Biochemist: Which surface does the binder cover? The target is a DUF3224 domain-containing protein from Pseudomonas: MRNQKNANGEFSGTISKNDAPTDFVGESFYLYYDDRELEIYAGDKVSENRWSSITLTLTPNIVAGKHVLDNFSSFRSAMVVPAEPDSLQNYEGTLDITPDHTNRHYKGKLSLTAKSNGSDTYKIDATFDLQEST

The starting design is a 90-residue minibinder: DLMIMQFQIYDKKGPRLQLRVRYPRGDDDAEATAKKAVKKLAKKLGAKDAKLKVDKDYGKVTITFTPKSLDNLPPPLMPAEDVLDADDDD

In silico complex, binder last:
């Protein structure tokens, strides 16, 4: 059975474009899980008409510890929408996570790099502590 | 309840919106409801060059399009029912 829930907590850090940091402070959170994947979403309203976001796709049975981003690992993919208009790709990095799959409570530390089509380099560093809403 | 997630993305053509609804795999009624919701919201946002995709293996409906404007976009996470039940009074 699939479960889609809003979540509460924190997801915050920085998204740095070419070493120029911008704060990421999540205010909208979403957890999705089924027998195929676990997805963690955080959205940060940057302005009246713009949202930044971080989305992590994990295996549903991810164990505690540090995971390297890899299509075949428990940290399968990431998608980052930065505050400025840009399209990020070529993600590399790690996720250190403490999952409580019984209570749907997820704590972690994310460290990513990515590239844009315009030759910009991005570094994403964030921590999170999210609890599924009841 | 089905939730619509919104992503602002950029490609070589400029700003695009992507609306995605996850639905229980094999639930054809939920899939149809998800399709209706993303299409209706995309139309309200003035969608051009819209591309609808259904991934039945993961239970995802996605529509990607060029919006008429980036002004007054909805929240990045909203119930599909709010879109489907909305009257055309605006």
């Amino acid at each position: 059975m699939r479960n889609q829930k809003n979540a509460n907590g924190e997801f915050s850090g920085t998204i740095s474009k070419n070493d120029a940091p911008t704060d990421f402070v999540g205010e909208s959170f979403y957890l999705y899980y089924d027998d195929r994947e676990l997805e963690i979403y955080a959205g940060d309203k940057v302005s009246e008409n713009r949202w930044s976001s971080i989305t992590l796709t994990l295996t549903p049975n991810i164990v505690a510890g540090k995971h390297v981003l890899d299509n075949f690992s428990s940290f399968r993919s990431a998608m980052v929408v930065p505050a400025e208009p840009d399209s990020l790709q070529n993600y590399e990095g790690t996720l250190d996570i403490t999952p409580d799959h019984t209570n749907r409570h997820y704590k972690g530390k994310l460290s990513l790099t990515a590239k844009s089509n315009g030759s910009d380099t991005y570094k994403i560093d964030a921590t999170f502590d999210l609890q599924e809403s009841t | 309840d089905l939730m619509i997630m919104q992503f602002q993305i950029y490609d070589k053509k400029g700003p695009r919106l992507q609306l995605r609804v996850r639905y229980p795999r094999g639930d054809d009624d939920a899939e149809a409801t998800a399709k209706k919701a993303v299409k209706k919201l995309a139309k309200k946002l003035g969608a051009k060059d819209a591309k609808l995709k259904v991934d039945k293996d993961y239970g995802k409906v996605t529509i990607t399009f060029t919006p008429k404007s980036l002004d007054n976009l909805p929240p990045p996470l909203m119930p599909a029912e709010d879109v489907l039940d909305a009257d055309d009074d605006d």

Structural biologist: It covers a face of strands and their neighbouring loops. The target offers Y30, Y32, Y41, W51 and M79 for packing, acidic D35, E37 and E39, and basic R2, R36 and R50. All structures and outcomes here are computed predictions about the interface, not measurements.

Biochemist: The first trial changes binder M to Q at position 5 and I to L at position 9. M5 rests against target Y30 and Y41, while I9 grazes target M79. What would you expect?

Structural biologist: Expect stronger binding, probably, so both edits carry forward. Q5 stays against target Y30 and hydrogen bonds to it and E39, while L9 remains peripheral. Binder Q8 also gains contacts with target R50 and W51. The new hydrogen bonds plausibly help, though neither edit is isolated.

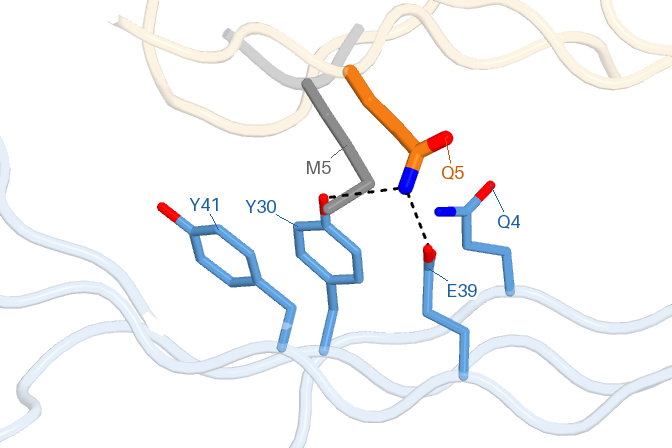
M to Q at position 5 near target Y30, E39 and Y41, with the old side chain gray, the new orange and target residues blue. Only one of the repeated predictions is pictured each time, with dashes for its possible hydrogen bonds; some don't hold up in repeat predictions, and the text doesn't count them.

Biochemist: Next come R to K at position 22 and Y to E at position 58. R22 forms salt bridges with target E37 and E39, lies against Y32 and makes a backbone hydrogen bond with R2. Y58 leans on target R36 and E37. Is predicted affinity enhanced over the best design so far?

Structural biologist: No, it is greatly diminished. K22 keeps the salt bridges but loses target R2, and E58 trades packing for a salt bridge and backbone hydrogen bond with target R36. Charge pairing alone seems insufficient, though either edit could be responsible.

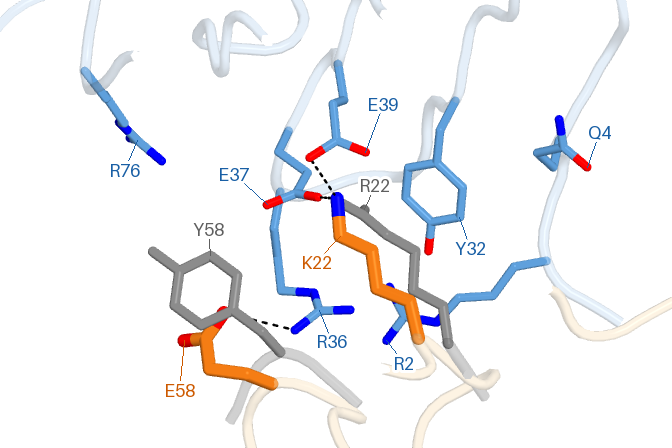
R to K at position 22 and Y to E at position 58, near target R36, E37 and E39.

Biochemist: Binder L77 touches target Q4 and Y30. Can I order L to P at position 77 without losing binding?

Structural biologist: No, predicted binding drops sharply. P77 retains target Y30 but loses Q4. This position lies in a strand, which proline's constrained backbone probably suits poorly.

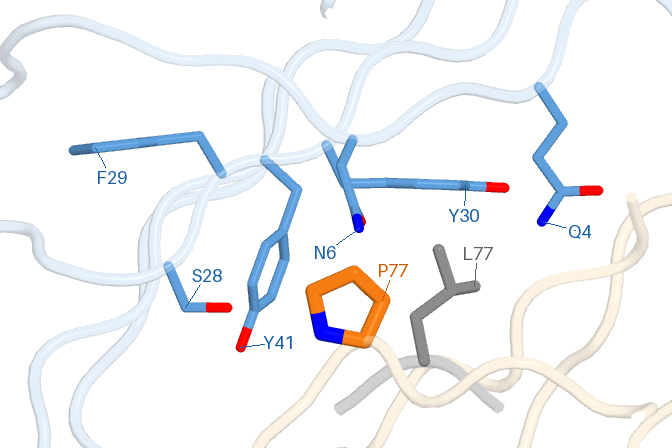
L to P at position 77, near target Q4 and Y30.

Biochemist: How does L to S at position 77, replacing that same leucine, affect the favourability of binding?

Structural biologist: It goes down in the prediction. S77 hydrogen bonds to target Q4 but leaves Y30, suggesting that a small polar group cannot replace nonpolar contact with the ring.

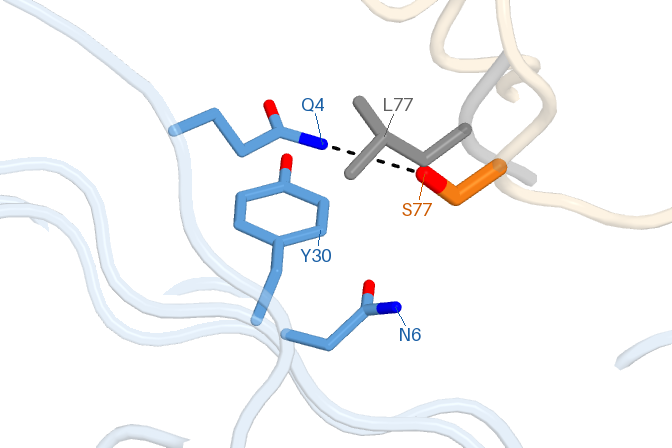
L to S at position 77, near target Q4, N6 and Y30.

Biochemist: Briefly, what is the expected effect of Y to A at position 58, removing the loop ring that meets target R36 and E37?

Structural biologist: It is expected to diminish binding. A58 only brushes target R36, so tyrosine's broad surface probably supplies useful packing against those charged side chains.

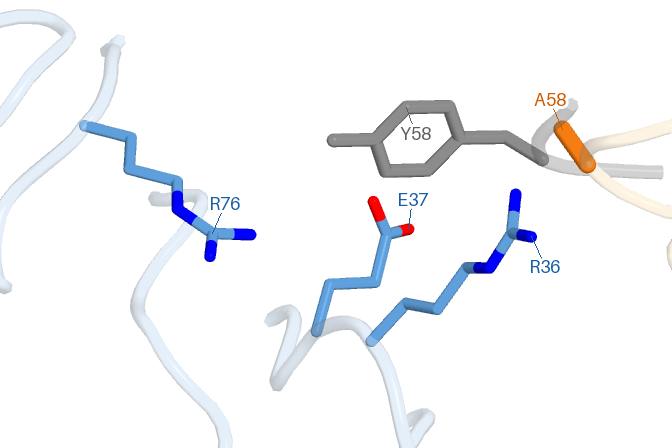
Y to A at position 58, near target R36 and E37.

Biochemist: Binder Q5 hydrogen bonds to target Y30 and E39. Describe how Q to T at position 5 compares with the best design so far.

Structural biologist: It is predicted to bind more weakly. T5 sits against target Y30 and Y41, as methionine does, without either hydrogen bond. Threonine is polar but probably too short to reach those partners.

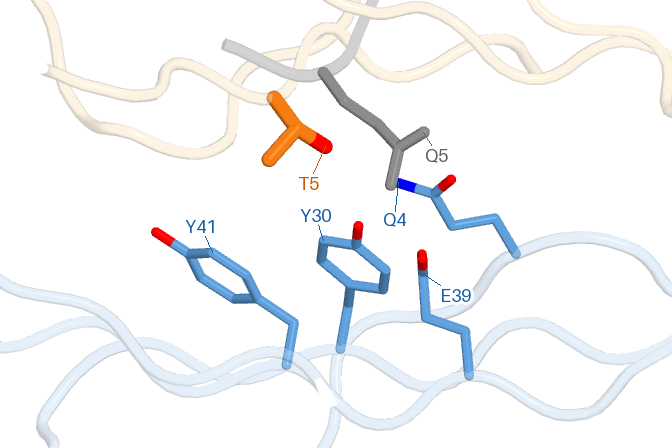
Q to T at position 5, near target Y30, E39 and Y41.

Biochemist: What would you expect from R to F at position 22 with L to V at position 77? The arginine pairs with target E37 and E39, and the leucine meets target Q4 and Y30.

Structural biologist: Expect much weaker binding. The binder cannot be placed reliably, so there are no new contacts to interpret. Removing the positive charge is a plausible cause, but valine may contribute.

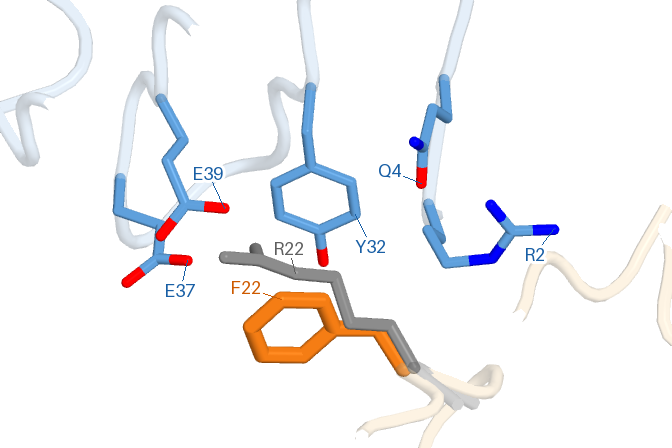
R to F at position 22, near target Y32, E37 and E39.

Biochemist: The next trial combines F to N at position 7 and D to R at position 57. F7 lies against target Y41 and M79, and D57 has a backbone hydrogen bond with target R36. Is affinity enhanced?

Structural biologist: No, predicted affinity is diminished. N7 hydrogen bonds to target S53 but gives up the packing, while R57 keeps the backbone bond. I suspect the missing ring, although a positive charge near target R36 could also hurt.

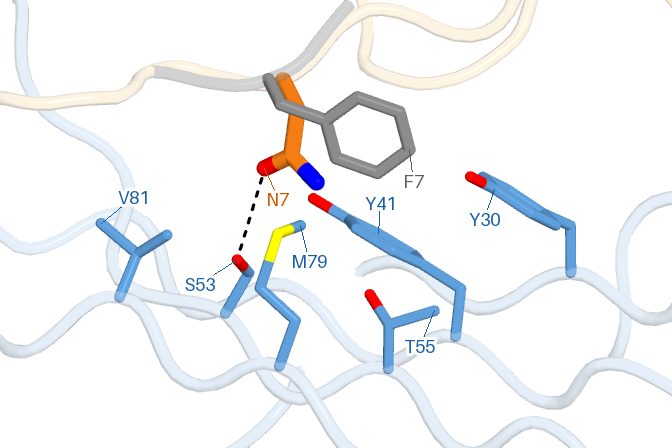
F to N at position 7, near target Y41, S53 and M79.

Biochemist: Binder Q8 hydrogen bonds to the backbone of target N49 and W51 and rests on R50. Can I safely order Q to E at position 8?

Structural biologist: No, modelled binding falls steeply. E8 gains a salt bridge with target R50, but the binder shifts, losing the backbone bonds and F7's contact with target Y41. Glutamate lacks glutamine's side-chain hydrogen bond donor, which may help hold the binder in position.

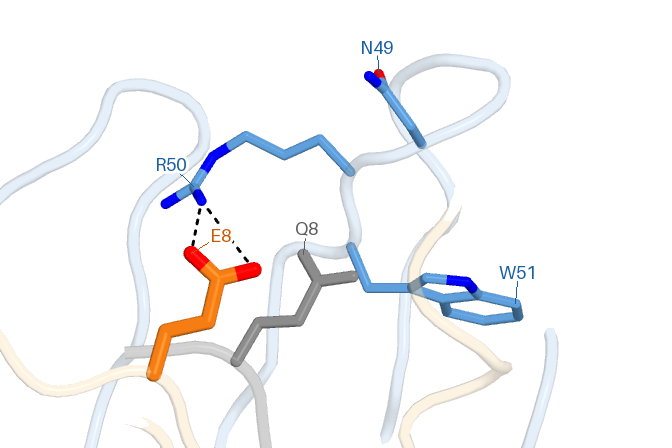
Q to E at position 8, near target N49, R50 and W51.

Biochemist: How is the favourability of binding affected by R to E at position 22, where arginine bridges target E37 and E39?

Structural biologist: It is computed to go far down, and no dependable binding arrangement emerges. An acid facing two acids probably turns attraction into repulsion.

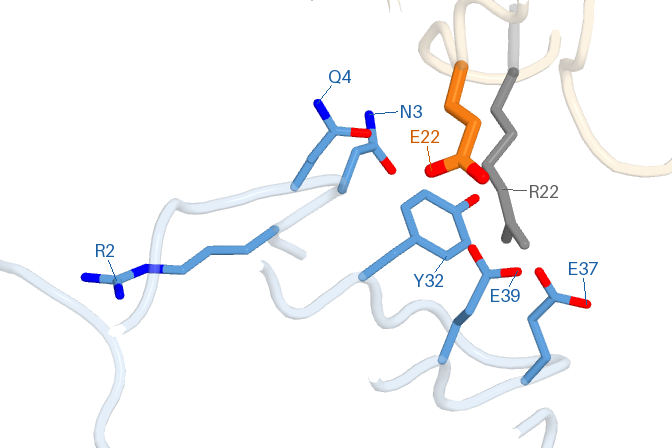
R to E at position 22, near target E37 and E39.

Biochemist: In short, what should Q to H at position 8 with R to F at position 22 do? The old residues hold the target's N49 to W51 stretch and its glutamate pair, respectively.

Structural biologist: They are expected to diminish binding greatly. H8 contacts target V81 instead, and F22 lies against target R2 and Y32 without salt bridges. Packing apparently cannot replace the polar contacts, though each edit's share is unclear.

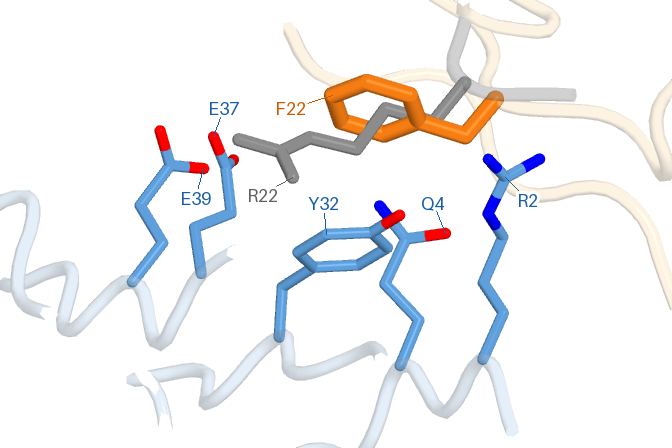
R to F at position 22, near target R2, Y32 and E39.

Biochemist: Describe binding with just R to L at position 22, replacing the arginine that touches target R2, Y32, E37 and E39.

Structural biologist: It is predicted to be far weaker than for the best design so far. Of those partners, L22 keeps only target Y32. This single edit suggests that arginine's polar contacts matter well beyond its packing.

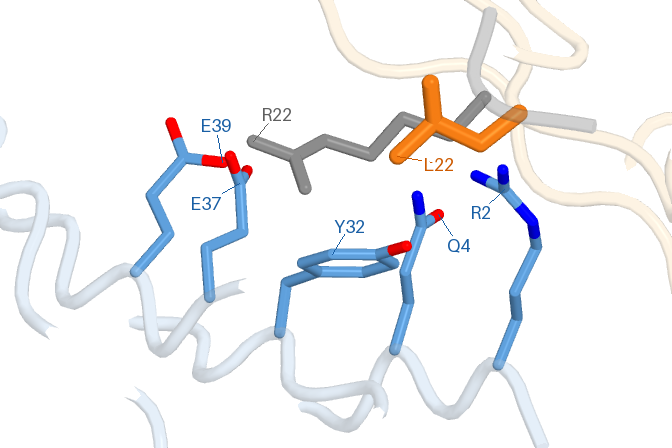
R to L at position 22, near target Y32, E37 and E39.

Biochemist: What would you expect from F to S at position 7 and Y to L at position 23? F7 covers target Y41 and M79, whereas Y23 just skims target R2.

Structural biologist: Expect far weaker binding. S7 hardly reaches target M79, L23 grazes target Y32, and binder Q8 loses contacts with target R50 and W51. Losing the ring at position 7 again looks costly, but it is again not isolated.

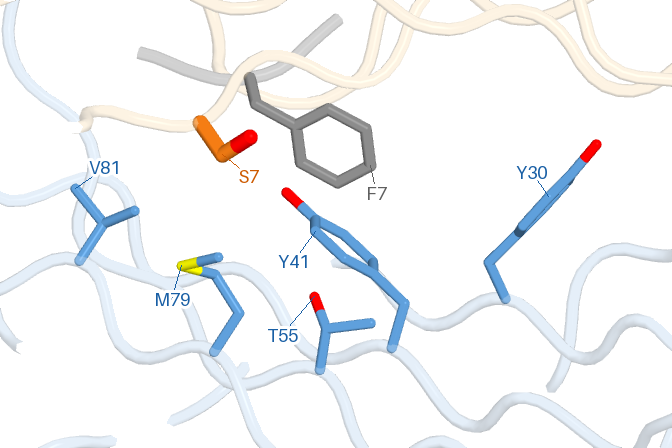
F to S at position 7, near target Y41 and M79.

Biochemist: Binder R20 pairs with target E39, and binder L70 touches target N49. Does R to K at position 20 with L to I at position 70 enhance affinity?

Structural biologist: No, computed affinity is diminished. K20 keeps the salt bridge, but I70 scarcely meets target N49, and binder P76 loses target Y41. Even these conservative edits may disturb the fit through altered shape.

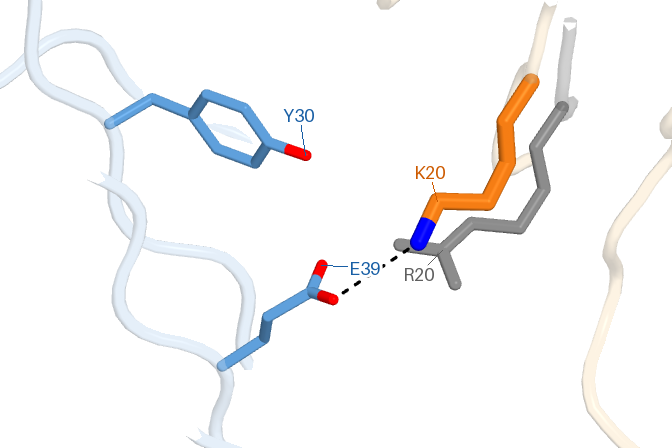
R to K at position 20, near target Y30 and E39.

Biochemist: Binder M3, in the first strand, rests on target Q4. Can I order M to Q at position 3 without losing binding?

Structural biologist: Yes, binding is predicted to improve, and this edit carries forward. Q3 still rests on target Q4, so the contacts do not explain the gain. Binder R25 loses a salt bridge with target D34, as in many poorer trials, suggesting that bridge is dispensable.

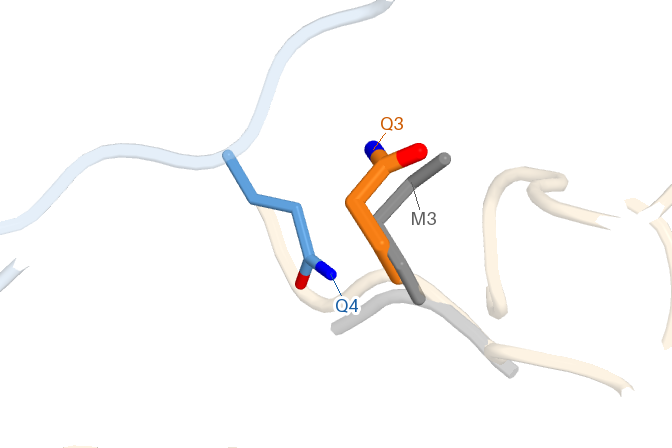
M to Q at position 3, near target Q4.

Biochemist: How does L to A at position 70, shortening the loop leucine beside target N49, affect the favourability of binding?

Structural biologist: It is predicted to go down from the best design so far, which now includes Q3. A70 still touches target N49, but binder D71 loses its hydrogen bond to that residue. Leucine may help position the loop.

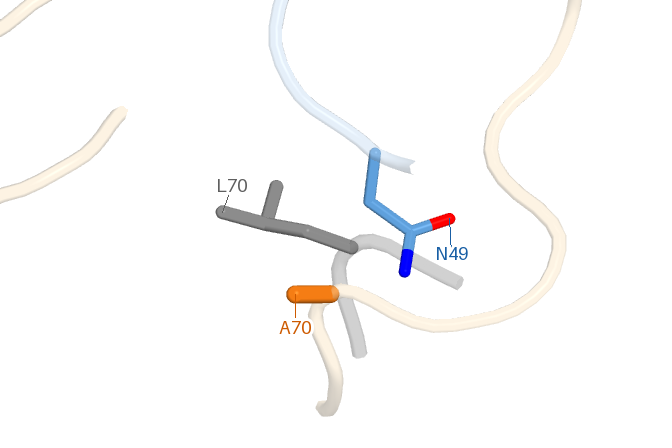
L to A at position 70, near target N49.

Biochemist: What is the expected effect of Q to M at position 6 with L to E at position 77? Q6 brushes target Y41, and L77 now contacts target Q4, K5 and Y30.

Structural biologist: They are expected to diminish binding. M6 only skims target W51, E77 keeps just target Y30, and binder R22 loses its bond with target R2. Reduced packing at position 77 would fit the earlier trials, though methionine may share the blame.

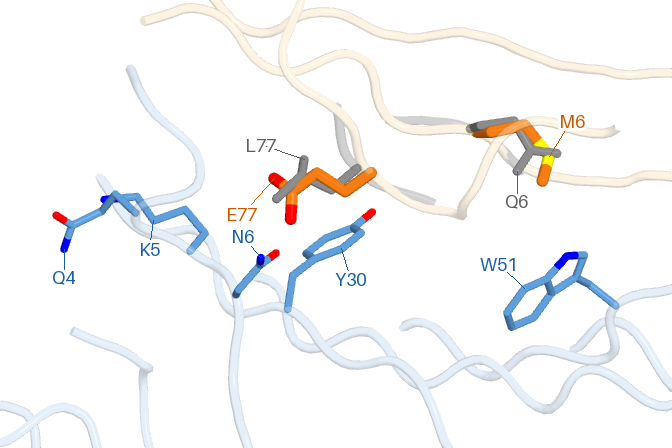
L to E at position 77 and Q to M at position 6, near target Q4, K5, Y30 and W51.

Biochemist: Describe binding after L to F at position 9 and R to Q at position 22. L9 lightly touches target V81, while R22 bridges the target's glutamates.

Structural biologist: It is modelled as far weaker. F9 finds no consistent partner, and Q22 keeps only target Y32. The binder shifts, breaking the bonds from Q5 to target E39 and from Q8 to target W51. Losing arginine is the likelier cause, given its other replacements.

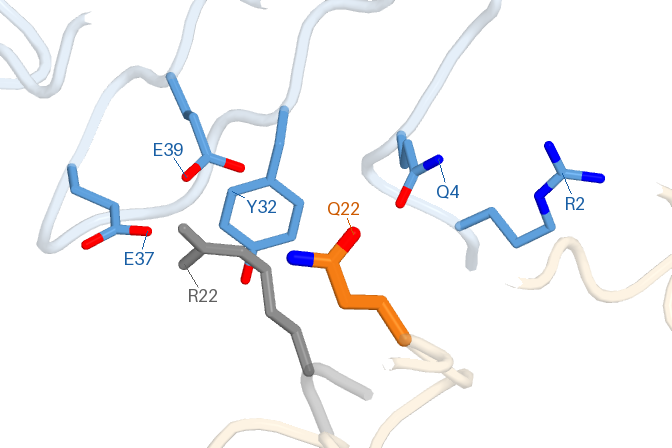
R to Q at position 22, near target Y32, E37 and E39.

Biochemist: Which design comes out best overall?

Structural biologist: The one with M to Q at positions 3 and 5 and I to L at position 9. It has a confidently modelled interface and is predicted to bind far better than the start: DLQIQQFQLYDKKGPRLQLRVRYPRGDDDAEATAKKAVKKLAKKLGAKDAKLKVDKDYGKVTITFTPKSLDNLPPPLMPAEDVLDADDDD

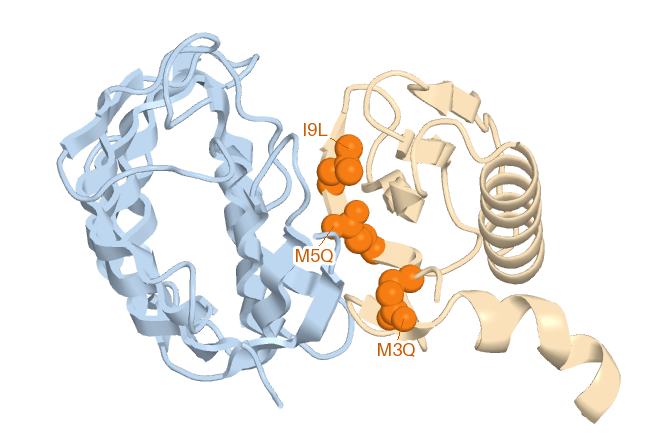
The whole final complex, with the target pale blue, the binder pale orange and side chains that differ from the start as orange spheres.

Biochemist: What does this target want from a binder?

Structural biologist: The predictions favor arginine at binder position 22, against target Y32, E37 and E39. Every variant replacing it fares far worse, although only glutamate and leucine are tried alone. Along the first strand, they favor glutamine at position 3 beside target Q4, at position 5 bonding to target Y30 and E39, and at position 8 bonding to the target backbone.

For packing, they favor leucine at binder position 77 on target Q4 and Y30, tyrosine at 58 on target R36 and E37, leucine at 70 beside target N49, and probably phenylalanine at 7 over target Y41 and M79. They argue against shrinking those side chains, putting proline at 77, placing an acid at 8 or 22, or trading a well-fitted contact for a new salt bridge.